Interviewer: What chemical problem does this site pose?

Designer: It mixes greasy side chains with polar groups and exposed backbone, so a binder must cover the former while finding hydrogen-bond partners for the latter. The target is a cold shock domain-containing protein from Piscirickettsiaceae, possibly just one domain of it. All structures and binding outcomes here are computed predictions, not measurements.

Interviewer: The target sequence is: MKNMKFQGKVLNWNDEKGFGFVEPNGGGKRAFVHIKAFKPRSRRPVNGEIIVYELVQDNNNRYKAENIQFARDARHLKKRSQAKKRQSLG

The starting binder, a nanobody numbered sequentially along its chain, is: QVQLVESGGALVQPGGSLRLSCAASGFAVSKRIMRWYRQAPGKEREWVAGMTASGGLASYEDSVKGRFTISRDDARNTVYLQMNSLKPEDTAVYYCNVNLNRDYWGQGTQVTVSS

Predicted structure:
Amino acid sequence: MKNMKFQGKVLNWNDEKGFGFVEPNGGGKRAFVHIKAFKPRSRRPVNGEIIVYELVQDNNNRYKAENIQFARDARHLKKRSQAKKRQSLG
Amino acid sequence: QVQLVESGGALVQPGGSLRLSCAASGFAVSKRIMRWYRQAPGKEREWVAGMTASGGLASYEDSVKGRFTISRDDARNTVYLQMNSLKPEDTAVYYCNVNLNRDYWGQGTQVTVSS
Repeated sequence: MKNMKFQGKVLNWNDEKGFGFVEPNGGGKRAFVHIKAFKPRSRRPVNGEIIVYELVQDNNNRYKAENIQFARDARHLKKRSQAKKRQSLG
Repeated sequence: QVQLVESGGALVQPGGSLRLSCAASGFAVSKRIMRWYRQAPGKEREWVAGMTASGGLASYEDSVKGRFTISRDDARNTVYLQMNSLKPEDTAVYYCNVNLNRDYWGQGTQVTVSS
């Protein structure tokens, strides 16, 4: 199922506790980021890193990021898909 | 009691316009992420448009960008989807969605685009 997605920059990452925030591209309210919301075997984020995520809202109206991946990994997957498309056409 | 009621679906010709409404009760649309989804026969439900809480951002699925506009009237607790330049591919049941403790959906409103 296609879901609403955002892109933004990691801020205030506390590596010991495994959380931080994301500031969405285009402005708006920041969302909470927890290391467990990253895809399995994801590397740990650092401040300034760009992520792609689904936005959810908890019972206290706080924003949380879910199903997170790094933007560089999204670019890598897109390049592989384009290469497969060229091969099948070729 | 949370309730979403969609309305405004109709039969229209290609190139036409419609405005869908989603009247909400049991929560404030101004405080929640509100979404529109659609489901065509034999296809899975897909996200179409969404907006964050009041003063926030709107986001759109690529195939509807520039044609559809999501908006809200906080005083009437209602969310809208303005659909312009309608195509046969837009034919679907359109659903309003909010996630609180779980996903809530309305019954949907049928949009049919046919020459």

How do they meet?

Designer: The binder's CDR1 loop lies against target Leu55, Val56 and Gln57, while CDR2 covers target Phe6 and Tyr63. Framework residues meet the target's N-terminus. This design is our incumbent until a substitution improves on it.

Interviewer: Where does T52Q+L57G stand relative to the incumbent?

Designer: Far behind in predicted binding. In CDR2, Thr52 rests on target Phe6 and Tyr63, and Leu57 on Phe6 and Gly27. The variant has no reliable pose. Losing nonpolar cover over those rings is a plausible cause, though the substitutions can't be separated.

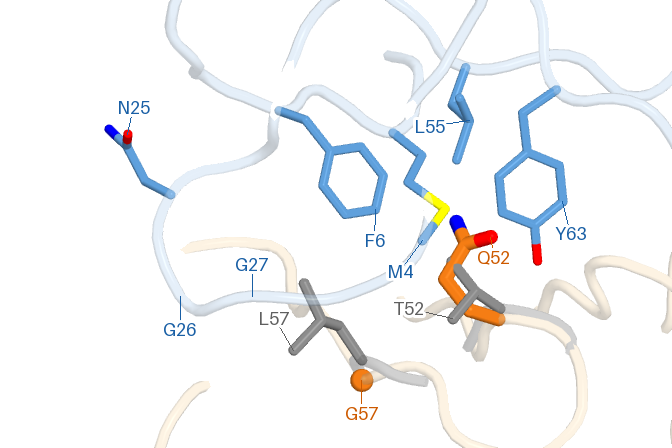
T52Q+L57G overlaid on the earlier pose near target Phe6, Gly27 and Tyr63, with old side chains gray, new ones orange and target residues blue. The close-ups each come from a single predicted structure, whose polar contacts are dashed; the discussion ignores those that don't recur across predictions.

Interviewer: Where does R32T+I33D land?

Designer: Far below, by prediction. In CDR1, Arg32 hydrogen-bonds to target Gln57, Asn61 and the Asp58 backbone, while Ile33 sits among Met4, Leu55, Val56, Gln57 and Tyr63. No dependable complex emerges. Threonine probably lacks the reach, and aspartate puts charge in a largely greasy patch.

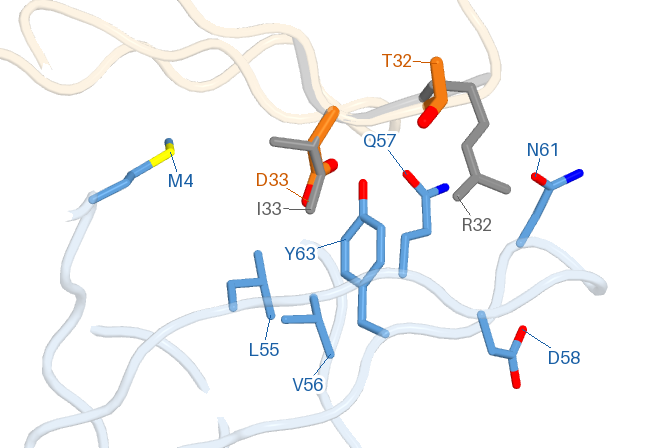
R32T+I33D overlaid on the earlier pose near target Met4, Leu55, Gln57 and Asn61.

Interviewer: True or false: S59W would boost affinity.

Designer: False; predicted affinity falls. Ser59 in CDR2 touches target Met4, and tryptophan adds Phe6 and Leu55. But the pose shifts: the framework gains contacts at the target's N-terminus, while binder Thr52 and Leu57 leave Phe6 and Arg35 stops resting on Met4. The big ring seems to displace useful neighbours.

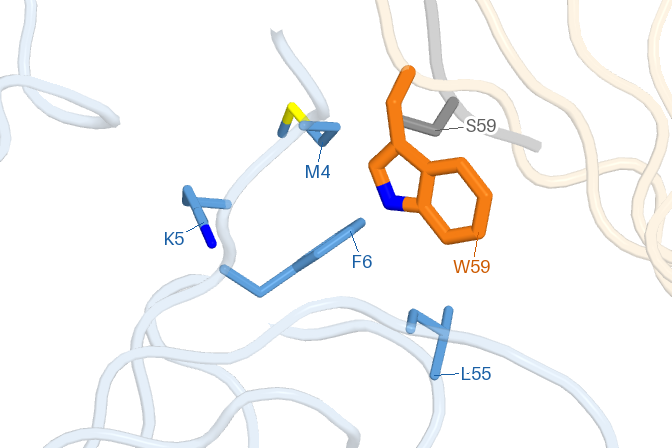
S59W with target Met4, Phe6 and Leu55.

Interviewer: If L57Y were built, would it beat the incumbent?

Designer: Probably not; it is predicted to fall short. Leucine fits against target Phe6 and Gly27, whereas tyrosine leaves the placement uncertain. Leucine's particular shape may matter more than added surface.

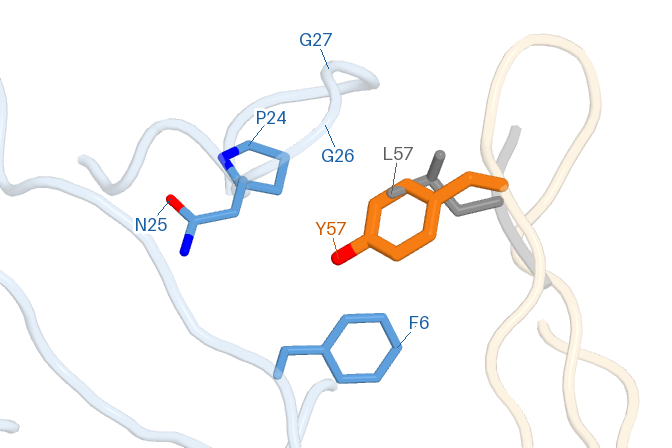
L57Y with target Phe6, Pro24 and Gly27.

Interviewer: Where does I33H+R35K stand?

Designer: Ahead in predicted binding, and it becomes the incumbent. His33 keeps most of isoleucine's packing and its backbone bond to target Gln57, and adds a hydrogen bond to Tyr63. Nearby in CDR1, Lys35 trades arginine's contacts with target Met4 and the Leu55 backbone for a bond to Asn3. Binder Tyr37 and Trp105 gain N-terminal contacts, while CDR2 loses some packing. The credit belongs to the pair.

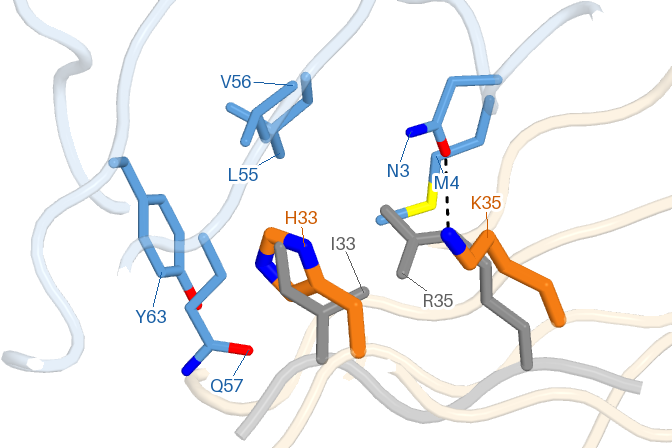
I33H+R35K with target Asn3, Met4, Gln57 and Tyr63.

Interviewer: Where does M51A+S59K land?

Designer: Far lower, as modelled, with no trustworthy pose. Met51 in CDR2 only grazes target Met4, but Ser59 now bonds to the Lys5 backbone and touches Phe6. Lysine may be too long there, or alanine may leave the loop poorly supported.

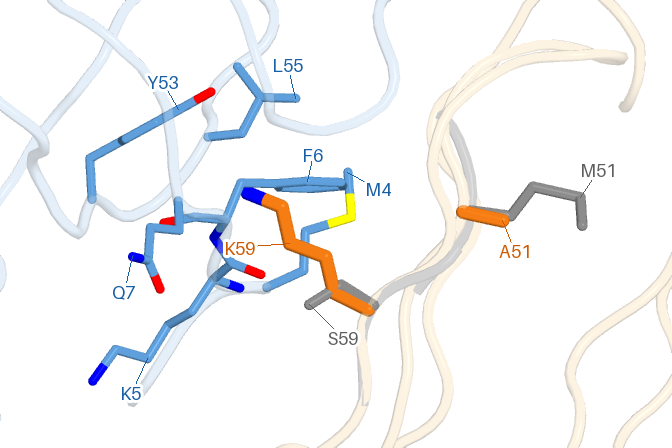
M51A+S59K overlaid on the earlier pose near target Met4, Lys5 and Phe6.

Interviewer: True or false: H33W+N101H would raise affinity.

Designer: False; expected affinity drops sharply. His33 nestles among target Met4, Leu55, Gln57 and Tyr63, while Asn101 in CDR3 just brushes target Asn59. The variant finds no convincing position. Tryptophan could crowd the patch, but either substitution may be responsible.

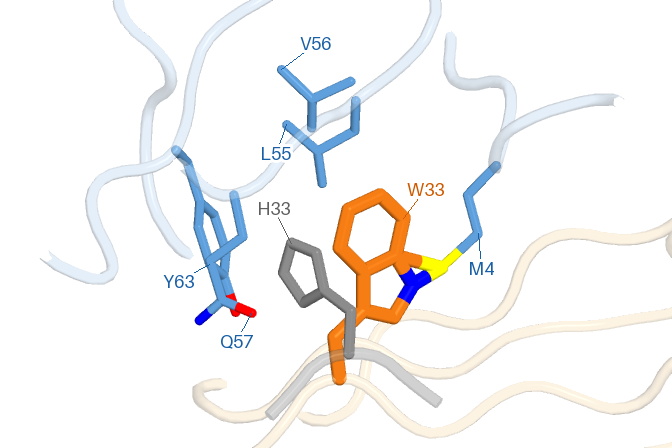
H33W with target Met4, Leu55, Gln57 and Tyr63.

Interviewer: Would G50L outdo the incumbent?

Designer: Probably not; the prediction is much worse. Gly50, at the start of CDR2, lies just within reach of target Met4, and with leucine no firm pose appears. I infer that the methionine needs the room glycine leaves.

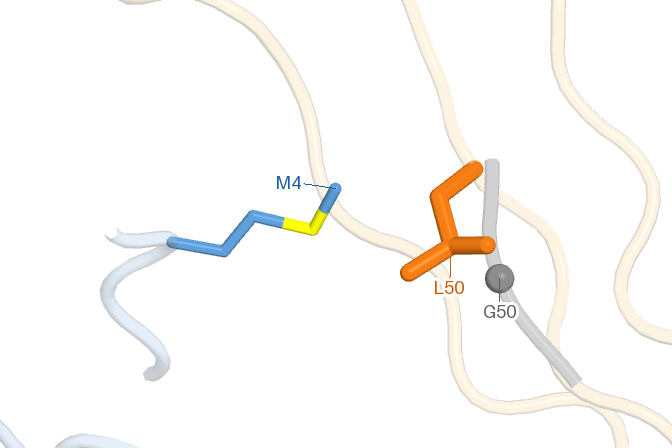
G50L with target Met4.

Interviewer: How does K35V+A53I compare?

Designer: It trails badly in predicted binding. Valine cannot make Lys35's hydrogen bond to target Asn3, and isoleucine adds bulk in CDR2 where Ala53 skims target Gln57 and Tyr63. Either could explain why no reliable complex forms.

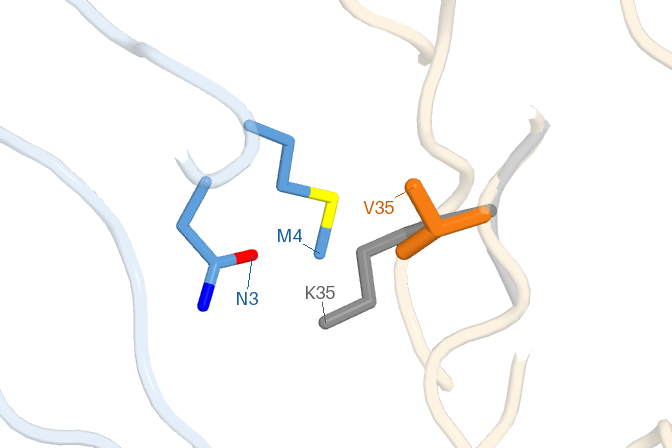
K35V overlaid on the earlier pose near target Asn3 and Met4.

Interviewer: Where does N101V land?

Designer: Far below, as computed, and without a credible pose. Asn101 has only that faint contact with target Asn59, so the contacts don't explain it. Perhaps asparagine helps shape CDR3.

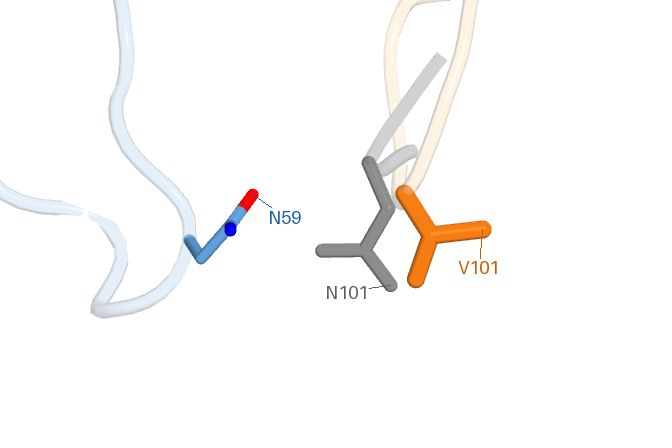
N101V overlaid on the earlier pose near target Asn59.

Interviewer: True or false: K35E would improve binding.

Designer: False; predicted binding is far weaker, and the pose is unresolved. Lysine donates a hydrogen bond to target Asn3. Glutamate is shorter, oppositely charged and normally unable to donate. Since arginine also supports a pose here, a long, positive donor seems preferred.

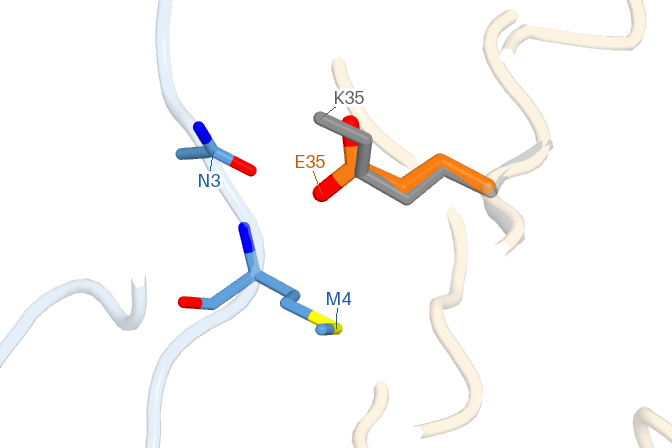
K35E overlaid on the earlier pose near target Asn3 and Met4.

Interviewer: Assuming S54D were built, would it beat the incumbent?

Designer: Most likely, yes; the prediction improves, and it takes over as incumbent. Ser54 in CDR2 bonds to target Tyr63 through its backbone. Aspartate keeps that, adds another hydrogen bond to Tyr63, packs against it and Lys29, and forms a salt bridge with that lysine. A short acid appears well matched to a neighbouring hydroxyl and positive charge.

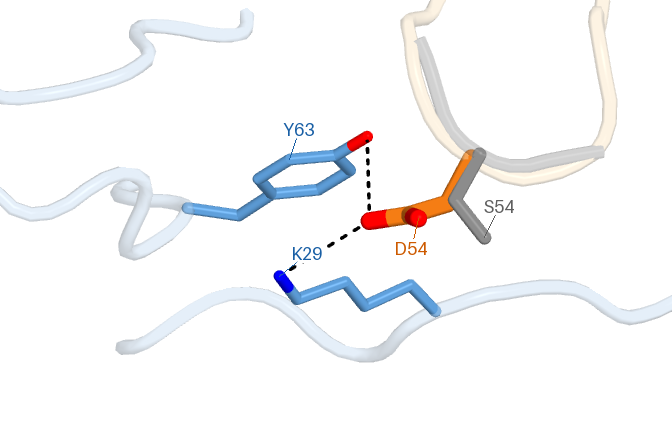
S54D with target Lys29 and Tyr63.

Interviewer: Where does R32K+L57Q stand?

Designer: Behind, by prediction. Lys32 retains the bond to target Asn61 but loses arginine's hold on Gln57 and Asp58, presumably because one amine cannot span as many partners as a guanidinium group. The binder's new Gln57 leaves target Phe6 for Gly27 and Gly28, and His33 loses its bond to target Tyr63. Any of these losses could contribute.

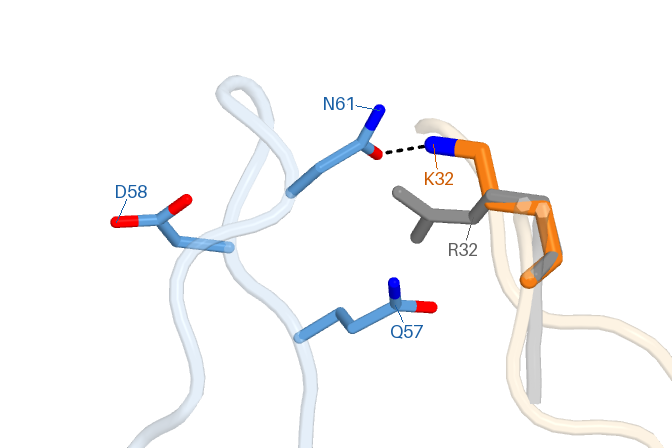
R32K with target Gln57, Asp58 and Asn61.

Interviewer: Where does K31R+G50H land?

Designer: Far below in predicted binding, with no secure pose. Lys31 in CDR1 binds target Gln57 through its backbone, which arginine could also do. I therefore suspect histidine crowds target Met4, as leucine may at position 50, though this pair doesn't prove it.

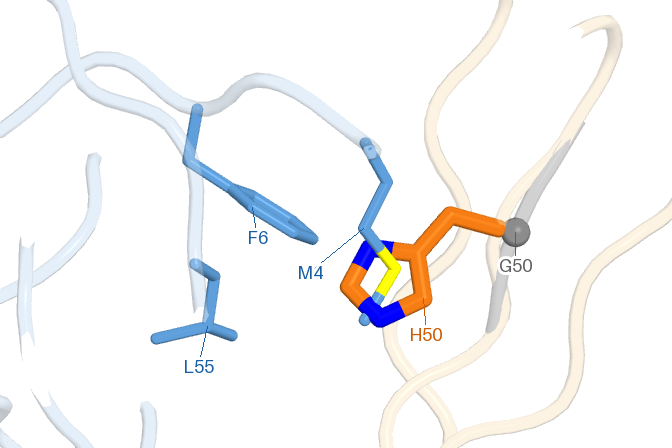
G50H overlaid on the earlier pose near target Met4, Phe6 and Leu55.

Interviewer: True or false: H33I would boost affinity.

Designer: False; modelled affinity goes down. Isoleucine touches the same target residues but cannot hydrogen-bond to Tyr63. The binder also loses a bond from Arg32 to target Gln57, and contacts from Tyr37 and Arg45 to the N-terminus. This reversion isolates histidine's advantage in the current design, which may include how it seats the whole binder.

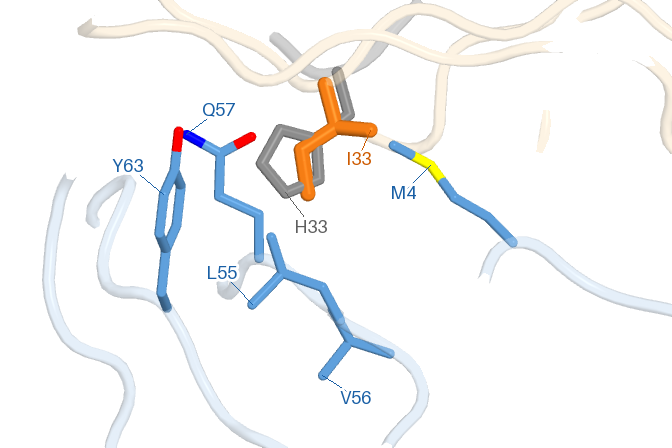
H33I with target Met4, Leu55, Gln57 and Tyr63.

Interviewer: Would R32K+H33I beat the incumbent?

Designer: Probably not; it is predicted to fall far short. Lys32 again holds only target Asn61, Ile33 loses touch with target Tyr63, and Lys35 lets go of target Asn3. The drop exceeds that of H33I alone, which argues for keeping arginine at 32.

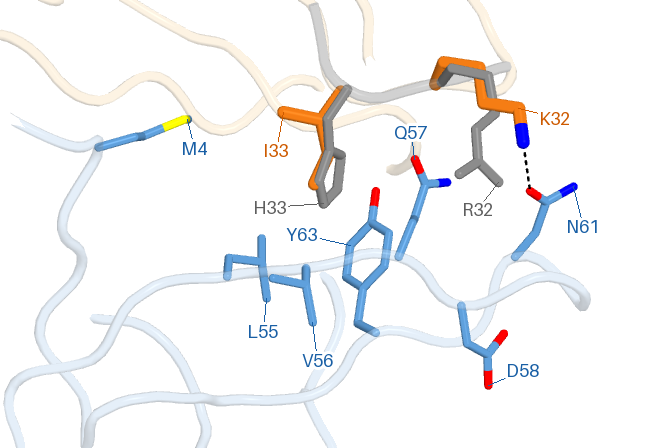
R32K+H33I with target Gln57, Asp58, Asn61 and Tyr63.

Interviewer: Where does G50N+A53V stand?

Designer: Far behind in the prediction, with no settled pose. Gly50 borders target Met4, and Ala53's backbone now bonds to target Tyr63. Both substitutions add bulk, consistent with tight space at these positions, although Ala53 never changes alone.

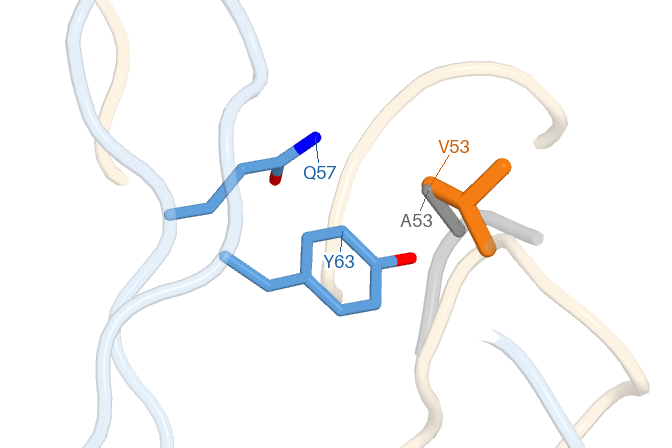
A53V overlaid on the earlier pose near target Gln57 and Tyr63.

Interviewer: Where does M51I+G56S land?

Designer: Above, as predicted, making it the incumbent. Ile51, like methionine, scarcely reaches target Met4, and neither residue at 56 makes a lasting contact. Elsewhere, binder His33 swaps its bond to target Tyr63 for packing and a backbone bond at Val56, and Ala53 settles against Tyr63. Binder Asp54 stops packing on target Lys29, and Arg32 loses its bond to the Gln57 backbone. Direct contacts don't explain the gain; the pair may adjust CDR2's shape.

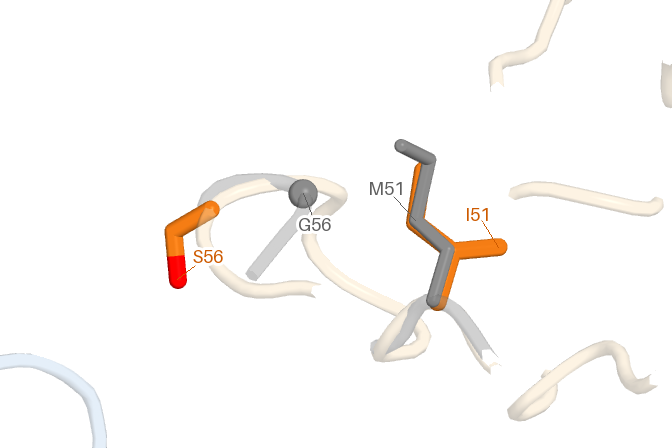
M51I+G56S, with no target residue close enough to be drawn.

Interviewer: True or false: T52P+L57M would raise affinity.

Designer: False; predicted affinity falls steeply, and the pose is uncertain. Thr52 covers target Phe6 and Tyr63, and Leu57 now covers Phe6 and Pro24. Proline may distort the loop, and flexible methionine may fit less snugly than leucine.

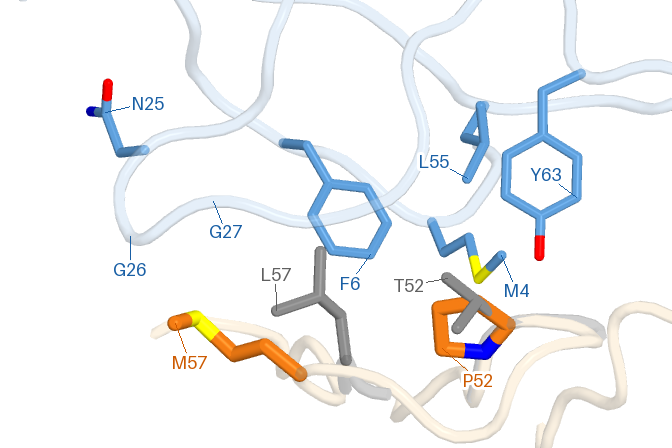
T52P+L57M overlaid on the earlier pose near target Phe6 and Tyr63.

Interviewer: Which design is best overall?

Designer: The one carrying I33H+R35K+M51I+S54D+G56S. Its modelled interface is confident, and it is predicted to bind far better than the start.

Its sequence is: QVQLVESGGALVQPGGSLRLSCAASGFAVSKRHMKWYRQAPGKEREWVAGITADGSLASYEDSVKGRFTISRDDARNTVYLQMNSLKPEDTAVYYCNVNLNRDYWGQGTQVTVSS

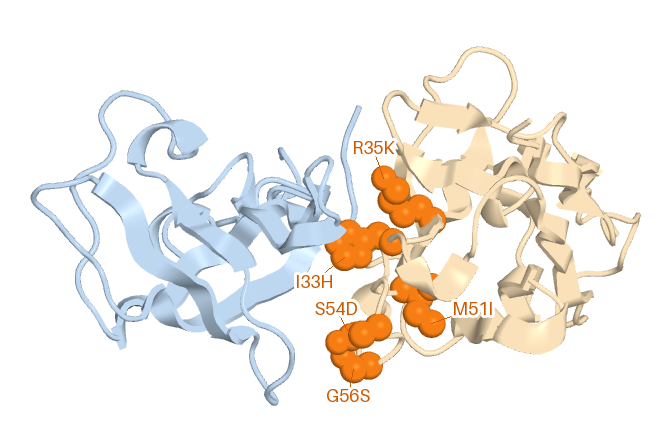
The whole final complex, with the target pale blue, the binder pale orange and side chains that differ from the start as orange spheres.

Interviewer: What does this target want from a binder?

Designer: The predictions favor a CDR1 that combines packing with hydrogen bonds. Arg32 spans target Gln57, Asp58 and Asn61. His33 offers a compact, polar ring to the patch around target Met4, Leu55, Val56 and Tyr63, and Lys35 provides a long donor for target Asn3. Framework Tyr37, Arg45, Trp47 and Trp105 cradle the target's N-terminus.

In CDR2, they favor modest side chains: Thr52, Leu57 and Ser59 around target Phe6, with Ala53 and a short acid, Asp54, at target Tyr63. That acid's salt bridge to target Lys29 is absent from the final model, so it may be dispensable. Ile51 and Ser56 are favored as a pair.

They discourage bulk at binder positions 50 and 59, and probably 53, along with an acid at 35, lysine at 32 and tyrosine at 57. Even a residue with little contact, such as Gly50 or Asn101, can be costly to replace.